# Nanobody variants against a Planctomycetia FHA domain-containing protein

The starting design was a 125-residue nanobody, modelled against an FHA domain-containing protein from Planctomycetia. All structures and binding outcomes here came from computation, not experiment.

Target sequence: MNARLVPTDGGPPIDLVKDLSVVGRDADCEVQLDHKSVSKQHCVLVKTEGLILVRDLGSTNGTRVNNTRVRRAALMPNDTLSVANVKFTVKFGEELEREMAAAEAPRKAGGPTPLRRNALPDVYPD

Starting nanobody, numbered sequentially along its chain: QVQLVESGGGVVQPGRSLRLSCAASGSGLEILLMGWYRQAPGKQRELVASINLITGRTNYADSVKGRFTISRDNSKNTMYLQMNSLKPEDTAVYYCYAIFADAEDDEGDEFFRYWGQGTQVTVSS

Here is the predicted structure of the unmutated complex.
């Protein structure tokens, strides 16, 4: 599943390539944000079966979804994600796929993207 | 312990409607999101609709937009999927799911996806 963080200040979009992406100031983060207000490991974004989840990793300045501070949340397409004071519009789902298909480029339109092992355990009914 | 109980599936003719219900029961966990996946024979499971229980915001697969409506009863941890204008392509097992947060889990995973047992929806003439 394709997903992007689109900076609200007009910077370039950031693709969420992995199913689990750590966001933070640390150089080893999958999404590195070089801002002093951002904790070294600030939050994690989890892509799983068409969903995006966010978990704050004990950040100093907080993680917010649509201006509400959260420890954990589910994201919807076009939500505003704030990592400290750095804000993004979250893009994913079929709207993003249509936007990407409209872009001029050779695209490999694969079949349905195989669901990947994620960090989210599944619990089935007894 | 969390349990998810679906109801409302069945066999209907094309163009008809069904309403699925999913009731969540359990204690000690925060429900972040509920919705439905479906799986047709020989296909991968796909997301149909989801609703954020805190904000009420919804998301739908393109194949069901305008025909299906997900909603919730805020007082009962119950969600509904109204399925109108059903097509043979909608034939599948529909699984209710819920995303929970559990702060007591010592693993690196703080999210759990709970599944119902599934309810069959068959659309055929």
């Amino acid at each position: 599943m394709n997903a992007r963080l689109v900076p609200t200040d007009g910077g370039p979009p950031i693709d969420l390539v992995k199913d689990l992406s750590v966001v933070g100031r640390d150089a080893d983060c999958e999404v590195q944000l070089d801002h002093k207000s951002v904790s070294k490991q600030h939050c994690v974004l989890v892509k799983t079966e068409g969903l995006i989840l966010v978990r704050d990793l004990g950040s100093t300045n907080g993680t917010r979804v649509n201006n509400t501070r959260v420890r954990r949340a589910a994201l919807m397409p076009n939500d505003t994600l704030s990592v400290a004071n750095v804000k993004f519009t979250v893009k994913f789902g079929e709207e993003l796929e249509r936007e990407m298909a409209a872009a001029e480029a050779p695209r490999k339109a694969g079949g349905p993207t195989p669901l990947r092992r994620n960090a989210l355990p599944d619990v089935y009914p007894d | 312990q969390v349990q998810l109980v679906e109801s409302g599936g069945g066999v209907v003719q094309p163009g008809r409607s069904l309403r699925l219900s999913c009731a969540a029961s359990g204690s000690g966990l925060e429900i972040l999101l509920m919705g439905w996946y479906r799986q047709a024979p020989g296909k991968q499971r796909e997301l149909v609709a989801s609703i954020n229980l805190i904000t009420g915001r919804t998301n739908y697969a393109d194949s069901v937009k305008g025909r299906f409506t997900i909603s919730r009863d805020n007082s009962k941890n119950t969600m509904y999927l109204q399925m109108n204008s059903l097509k043979p392509e909608d034939t599948a097992v529909y699984y209710c799911y819920a995303i929970f947060a559990d702060a007591e889990d010592d693993e690196g995973d703080e999210f759990f996806r709970y599944w119902g047992q599934g309810t069959q929806v068959t659309v055929s003439s």

CDR1 and CDR3 lay across the target's strands around Leu51, Leu53, Arg55 and Arg72, with CDR3 also reaching its C-terminal stretch. CDR2 met target Ala74, Met76 and Asp79, while framework residues touched target Glu49, Glu94 and Arg98. Mutated positions are always the nanobody's, and each variant was compared with the working design, the best so far.

## Ala101→Glu/Asp102→Trp/Gly108→Gln/Glu110→Gln

This variant was far inferior by the score and had no reliable pose. Ala101 had rested against target Arg72, while Asp102 and Gly108 only grazed the target. Neutral glutamine could not retain Glu110's salt bridge to target Arg55, a possible contributor.

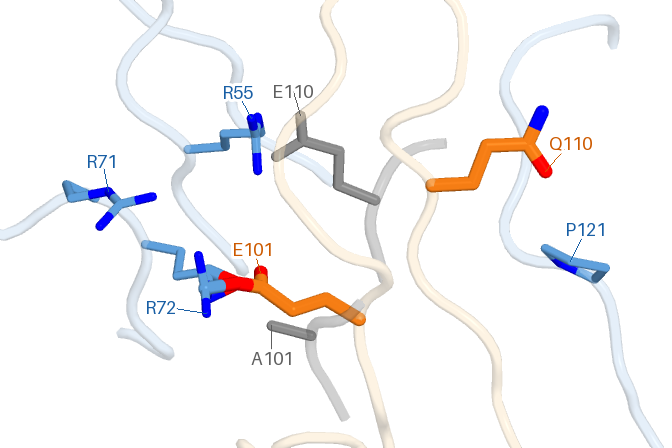
Glu110→Gln and Ala101→Glu by target Arg55, Arg71, Arg72 and Pro121, with old side chains gray, new ones orange and target residues blue. These views use one predicted model apiece and draw its polar contacts as dashes; the discussion ignores those that don't recur across predictions.

## Tyr97→Trp/Glu110→Leu

The pair underperformed badly in silico, leaving the binding mode uncertain. Leucine again removed the charge facing target Arg55, and tryptophan may have been too bulky where Tyr97 had met target Leu51.

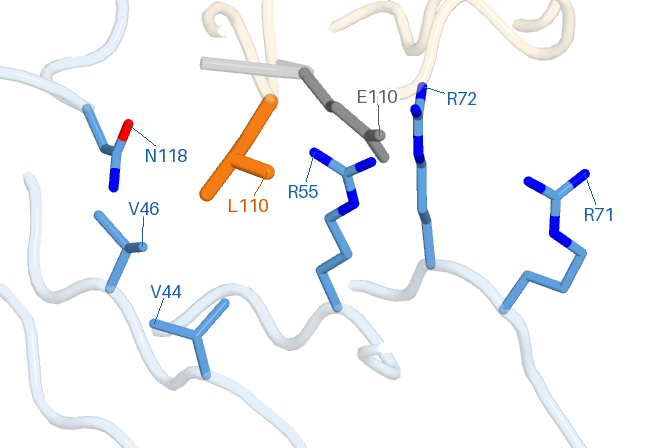
Glu110→Leu with target Arg55, Arg71 and Arg72.

## Ser50→Ile/Asn52→Glu/Arg113→Ile/Tyr114→Asp

These mutations were predicted to be strongly deleterious, and no credible pose emerged. Asn52 had hydrogen-bonded to the backbone of target Ala74, and Arg113 to target Thr48 while pairing with Glu49 and Asp122. Isoleucine offered no such polar chemistry. Ser50 had only brushed target Met76, and Tyr114 had touched target Val123.

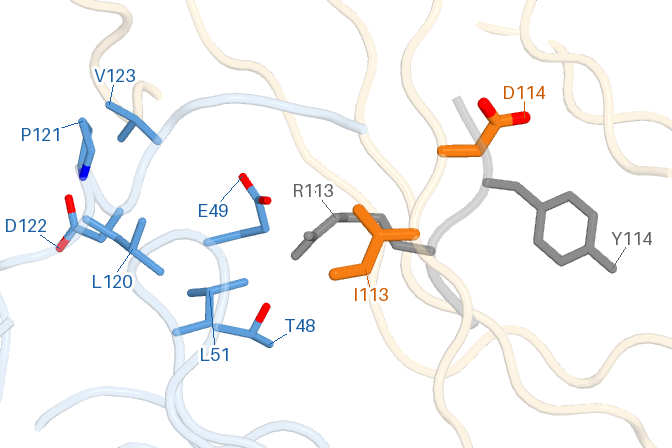
Arg113→Ile and Tyr114→Asp with target Thr48, Glu49, Asp122 and Val123.

## Arg57→Val/Arg113→Phe

By the score, this variant was greatly inferior, with no dependable placement. Arg57 had formed a salt bridge with target Asp79 and a hydrogen bond to the Pro77 backbone. Both replacements put nonpolar groups beside acidic target residues, plausibly leaving these without partners.

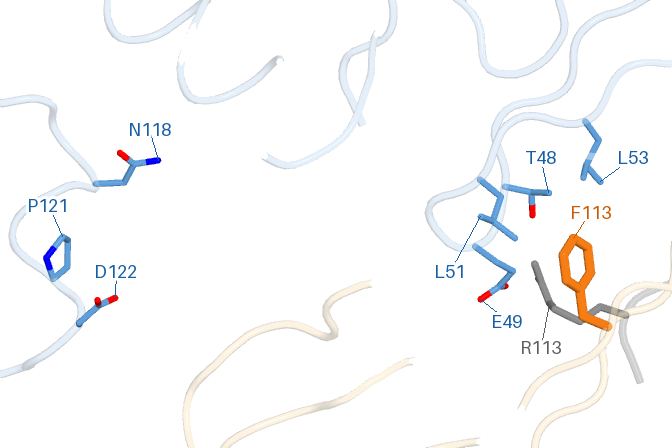
Arg113→Phe with target Thr48, Glu49 and Asp122.

## Tyr97→Ser/Ile99→Asn

The prediction was strongly deleterious, and the pose unresolved. Both original residues had covered target Leu51, with Ile99 also reaching Leu53. Small polar side chains probably shielded these leucines poorly.

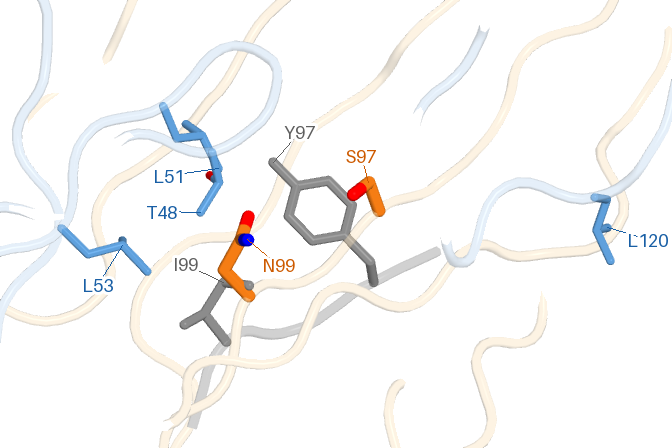
Ile99→Asn and Tyr97→Ser with target Leu51 and Leu53.

## Asn59→Phe/Phe111→Met

This pair underperformed heavily in silico and could not be placed with confidence. Asn59 had rested on target Pro77. Phe111 had lain against target Leu53, Val54, Arg55, Arg72 and Leu120, where flexible methionine may have been a poor substitute for a flat ring.

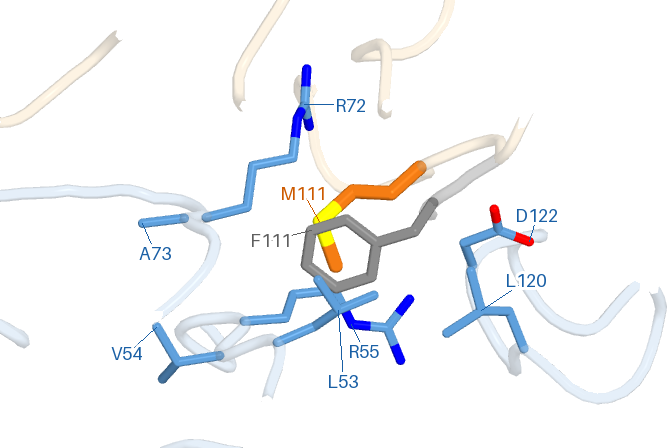
Phe111→Met with target Leu53, Val54, Arg55 and Arg72.

## Leu32→Asp/Arg57→Asn/Phe112→Tyr

The variant was far inferior by the score, without a trustworthy pose. It put a charge where Leu32 had packed against target Arg72 and Ala73, removed the charge facing target Asp79, and added a hydroxyl to the ring beside target Pro121. Their individual effects could not be separated.

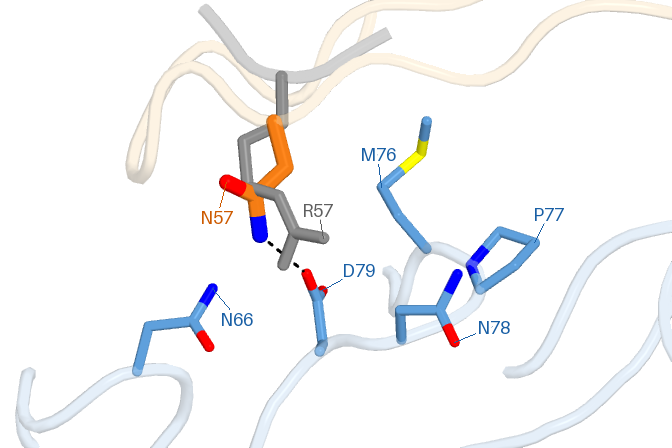
Arg57→Asn with target Met76, Pro77 and Asp79.

## Phe112→Met/Tyr114→Phe

These mutations were predicted to be about neutral and were not kept. Met112 only skimmed target Pro121 and its neighbors, while Phe114 preserved the contact with target Val123. Neither the ring at 112 nor the hydroxyl at 114 appeared essential.

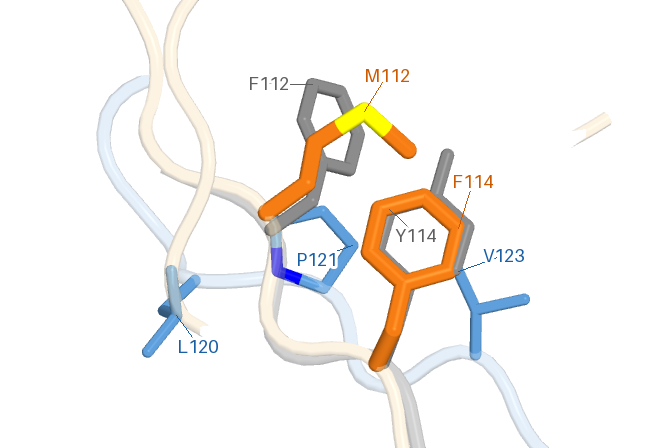
Phe112→Met and Tyr114→Phe with target Leu120, Pro121 and Val123.

## Ile54→Val/Arg113→His

This variant outperformed the working design in silico and replaced it. Position 54 had no stable contact before or after. His113 gave up arginine's salt bridges and hydrogen bonds, only grazing target Thr48 and Leu53. Nanobody Tyr97 and Trp115 gained packing against target Glu49, while Arg45 lost its salt bridge there and Ile99 left target Leu51. The contacts did not readily explain the gain, but Arg113's charge was evidently dispensable.

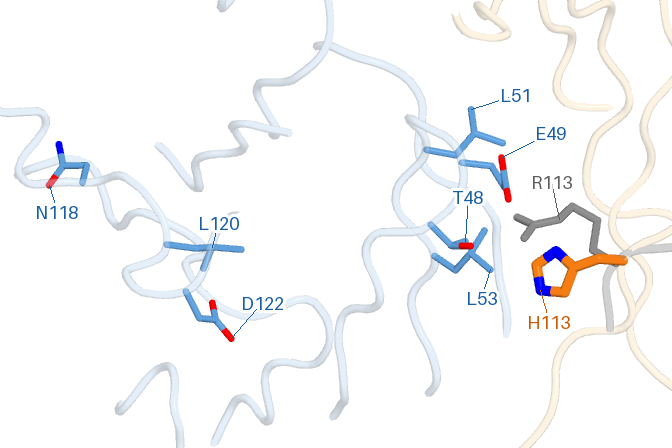
Arg113→His with target Thr48, Glu49, Leu53 and Asp122.

## Asp105→Gly/Phe111→Val

A strongly deleterious prediction followed, with no convincing pose. Asp105 had only lightly touched target Arg71 and Arg72. Valine was probably too short to span target Leu53, Arg55 and Arg72 as Phe111 had, though glycine could also have loosened the loop.

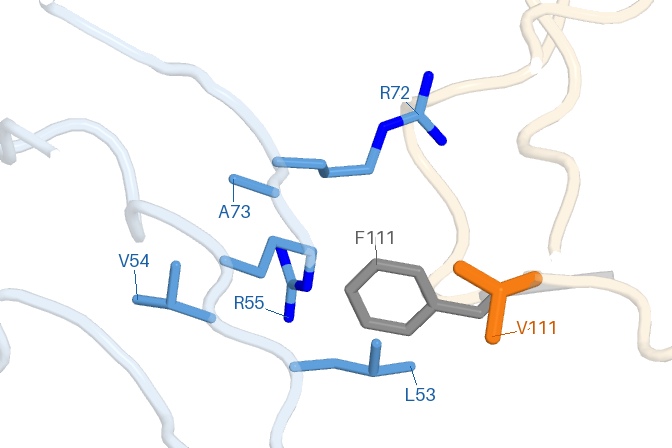
Phe111→Val with target Leu53, Arg55 and Arg72.

## Leu33→Pro/Tyr97→Ile

The variant underperformed by a wide margin in silico, and its placement was uncertain. Leu33 had touched target Leu51 and Ala74, and Tyr97 target Glu49 and Leu51. Both replacements were hydrophobic but shorter, suggesting that reach mattered; proline may also have distorted CDR1.

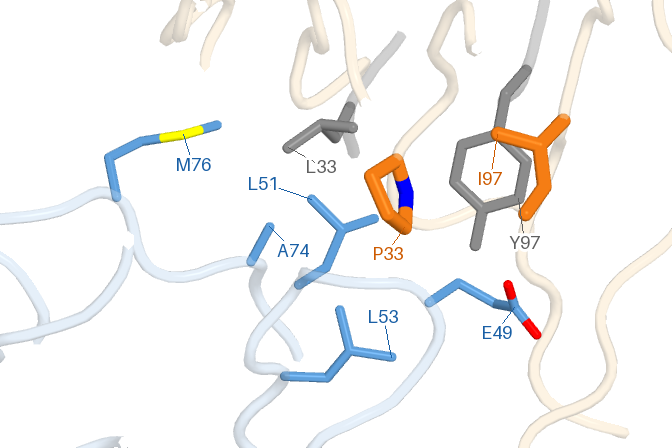
Leu33→Pro and Tyr97→Ile with target Glu49, Leu51 and Ala74.

## Asp106→Tyr/Phe111→Ile

This combination was much inferior by the score and lacked a reliable pose. Tyrosine removed Asp106's salt bridge with target Arg71, and branched isoleucine replaced the ring lying against target Leu53. Either could have been costly.

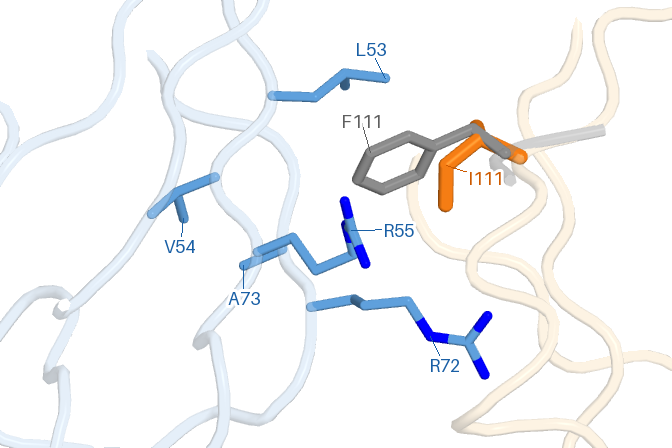
Phe111→Ile with target Leu53, Arg55 and Arg72.

## Ile99→Val/Phe112→Leu

The pair was predicted to be beneficial and was carried forward. Val99 still packed against target Leu53, and position 112, by now without steady contacts, gained none. Nanobody Arg45 regained its salt bridge to target Glu49, and the Gly108 backbone hydrogen-bonded to target Arg55, which lost its pairing with Asp109. Smaller hydrophobic residues may have let CDR3 settle differently.

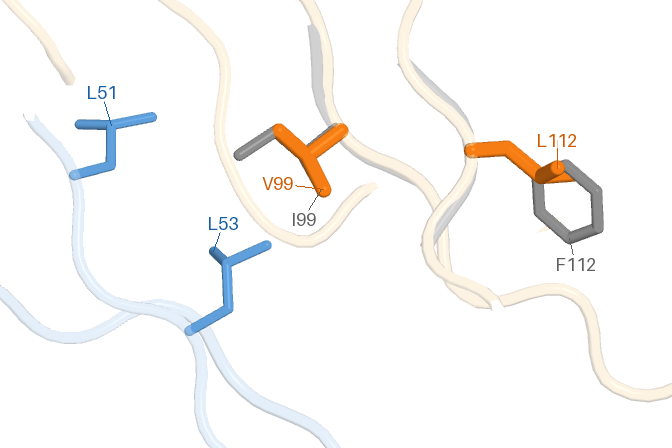
Ile99→Val and Phe112→Leu with target Leu51 and Leu53.

## Leu33→Tyr/Asn52→Ser/Ala103→Ile/Glu104→Ile

Superior by the score, this variant became the working design. Tyr33 retained target Leu51 and Ala74 and extended to Met76. Ser52 kept the hydrogen bond to the Ala74 backbone and added packing there. Ile103 merely brushed target Arg72, and position 104 still had no steady contact.

Elsewhere, nanobody Val54 and Thr55 reached target Ala73 and Val65, Asp109 paired with target Arg71, and Glu46 no longer sat near the like-charged target Glu94. Leu32 lost target Ala73, and Tyr97 lost Leu51. Broader coverage around target Ala74 plausibly helped, although no mutation was isolated.

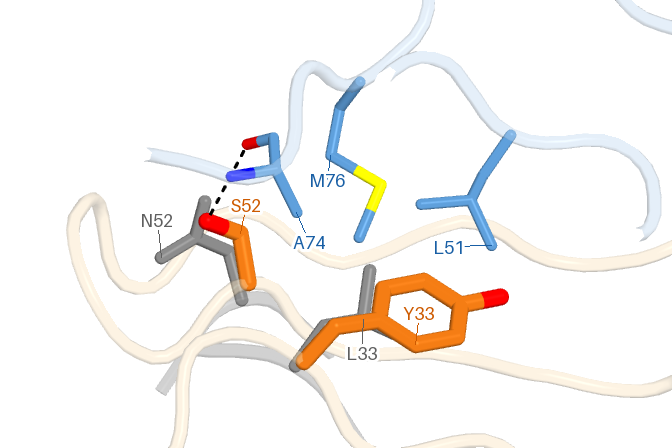
Leu33→Tyr and Asn52→Ser with target Leu51, Ala74 and Met76.

## Ser52→Lys/Val54→Tyr/Asp109→Glu

This set underperformed severely in silico, with no credible pose. Lysine and tyrosine may have crowded target Ala74 and Ala73, where small residues had fitted. Glutamate kept the charge but lengthened Asp109, which had paired with target Arg71 and Arg72.

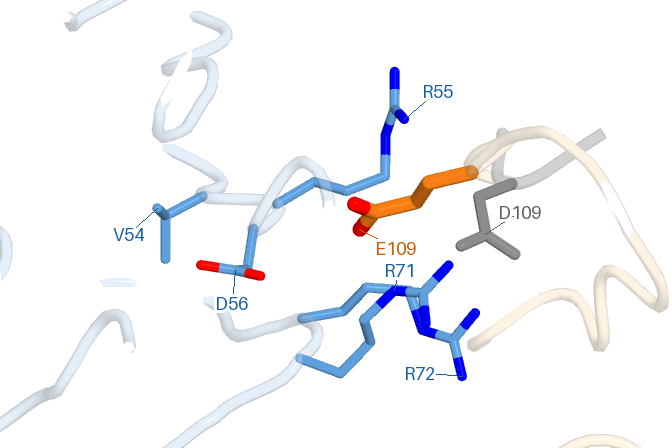
Asp109→Glu, laid onto the earlier design's pose, with target Arg55, Arg71 and Arg72.

## Phe111→Lys/His113→Phe

The mutations were predicted to be highly deleterious, and the pose was indeterminate. Lysine brought positive charge to a site bounded by target Val46, Leu53, Arg55 and Arg72, probably an unfavorable setting. Phenylalanine removed the polar ring atoms of His113, which had rested on target Thr48.

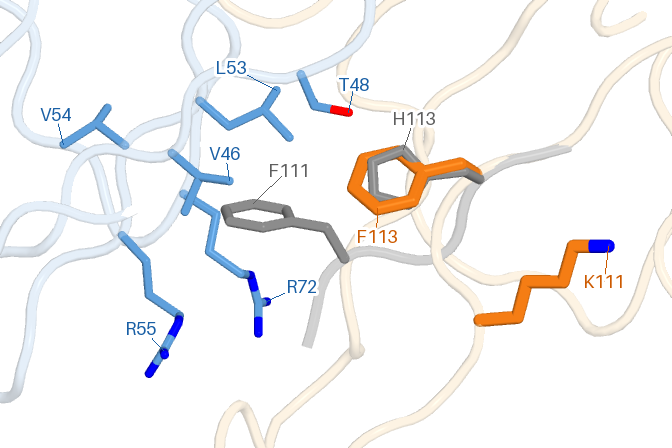
Phe111→Lys and His113→Phe, laid onto the earlier design's pose, with target Val46, Thr48, Leu53 and Arg55.

## Tyr33→His/Asp109→Glu

This variant was far inferior by the score, although it retained a pose. His33 touched target Leu51 and Ala74 but no longer Met76. Glu109 kept the backbone hydrogen bond to target Arg55 but lost the packing there and the salt bridges to Arg71 and Arg72. Nanobody Asp102 also lost its backbone hydrogen bond to Arg72. Poorer fit at both sites was the likely cause.

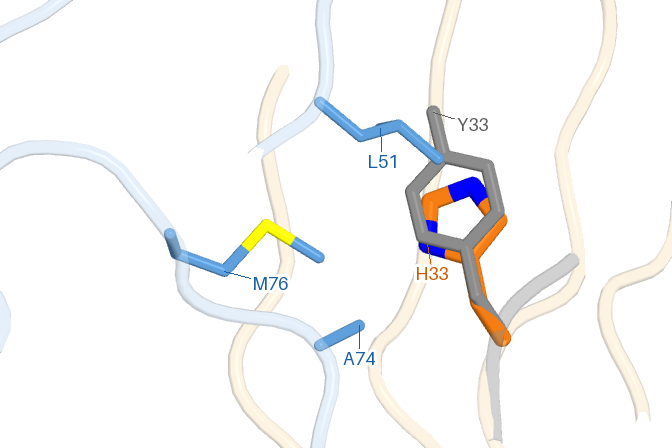
Tyr33→His with target Leu51, Ala74 and Met76.

## Ile31→Leu/Arg57→Ser/Asp109→Val

The variant outperformed the working design in silico and was adopted, with a shifted pose. Position 31 made no steady contact either way. Ser57 stayed against target Met76 and hydrogen-bonded to Asp79 instead of forming a salt bridge, losing the bond to Pro77. Val109 traded polar contacts for packing against target Arg55 and Arg72, suggesting that compact shape mattered more there than charge.

Nanobody Val54 and Ile103 gained packing on target Val70 and Arg72, and His113 hydrogen-bonded to target Thr48. Ser52 lost its packing, and Tyr37 its hydrogen bond to the target Glu49 backbone.

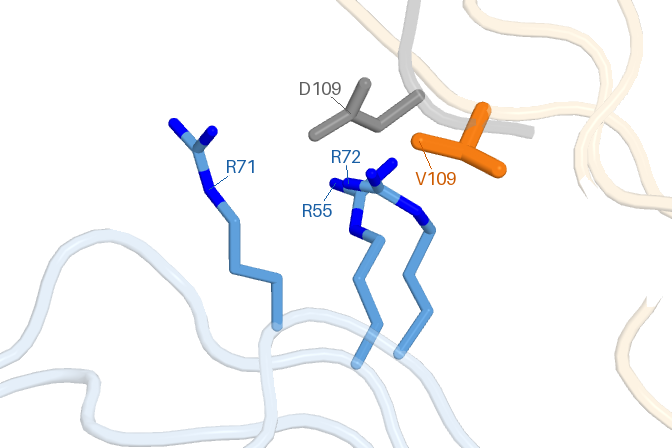
Asp109→Val with target Arg55, Arg71 and Arg72.

## The resulting design

The best design overall was far superior to the start by the score, with a confidently predicted interface. It carried Ile31→Leu/Leu33→Tyr/Asn52→Ser/Ile54→Val/Arg57→Ser/Ile99→Val/Ala103→Ile/Glu104→Ile/Asp109→Val/Phe112→Leu/Arg113→His.

Final sequence: QVQLVESGGGVVQPGRSLRLSCAASGSGLELLYMGWYRQAPGKQRELVASISLVTGSTNYADSVKGRFTISRDNSKNTMYLQMNSLKPEDTAVYYCYAVFADIIDDEGVEFLHYWGQGTQVTVSS

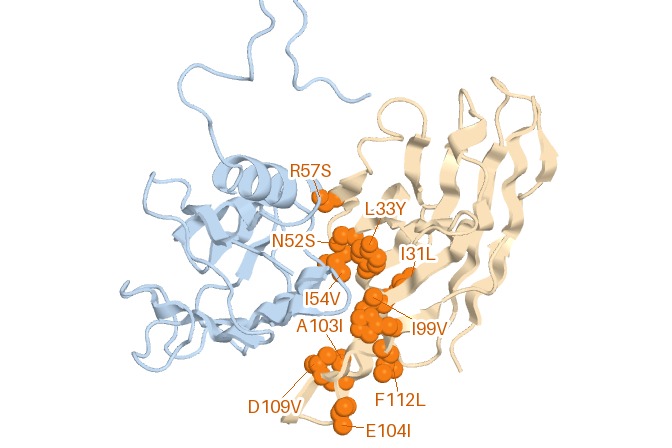
The final complex, with the target pale blue, the nanobody pale orange and side chains differing from the start as orange spheres.

## What the predictions favored

The predictions favored aromatic cover for the target's hydrophobic strands: Tyr33 across Leu51, Ala74 and Met76, Tyr97 on Leu51, and Phe111 on Val46 and Leu53. Around target Arg55 and Arg72, they favored nonpolar packing from Leu32, Ile103 and Val109, with Glu30 supplying a salt bridge to Arg72. Modest polar side chains suited the hydrogen-bonding sites: Ser52 at the target Ala74 backbone, Ser57 at Asp79 and His113 at Thr48. Framework Asp62 paired with target Arg98 in both the starting and final designs.

Every variant replacing Tyr97, Glu110 or Phe111 fared far worse in the predictions, although Glu110 was not among the final contacts. So did those with long charged residues at 52, glutamate at 109, or isoleucine or phenylalanine at 113. Because mutations always came in groups, these were patterns to avoid rather than isolated effects.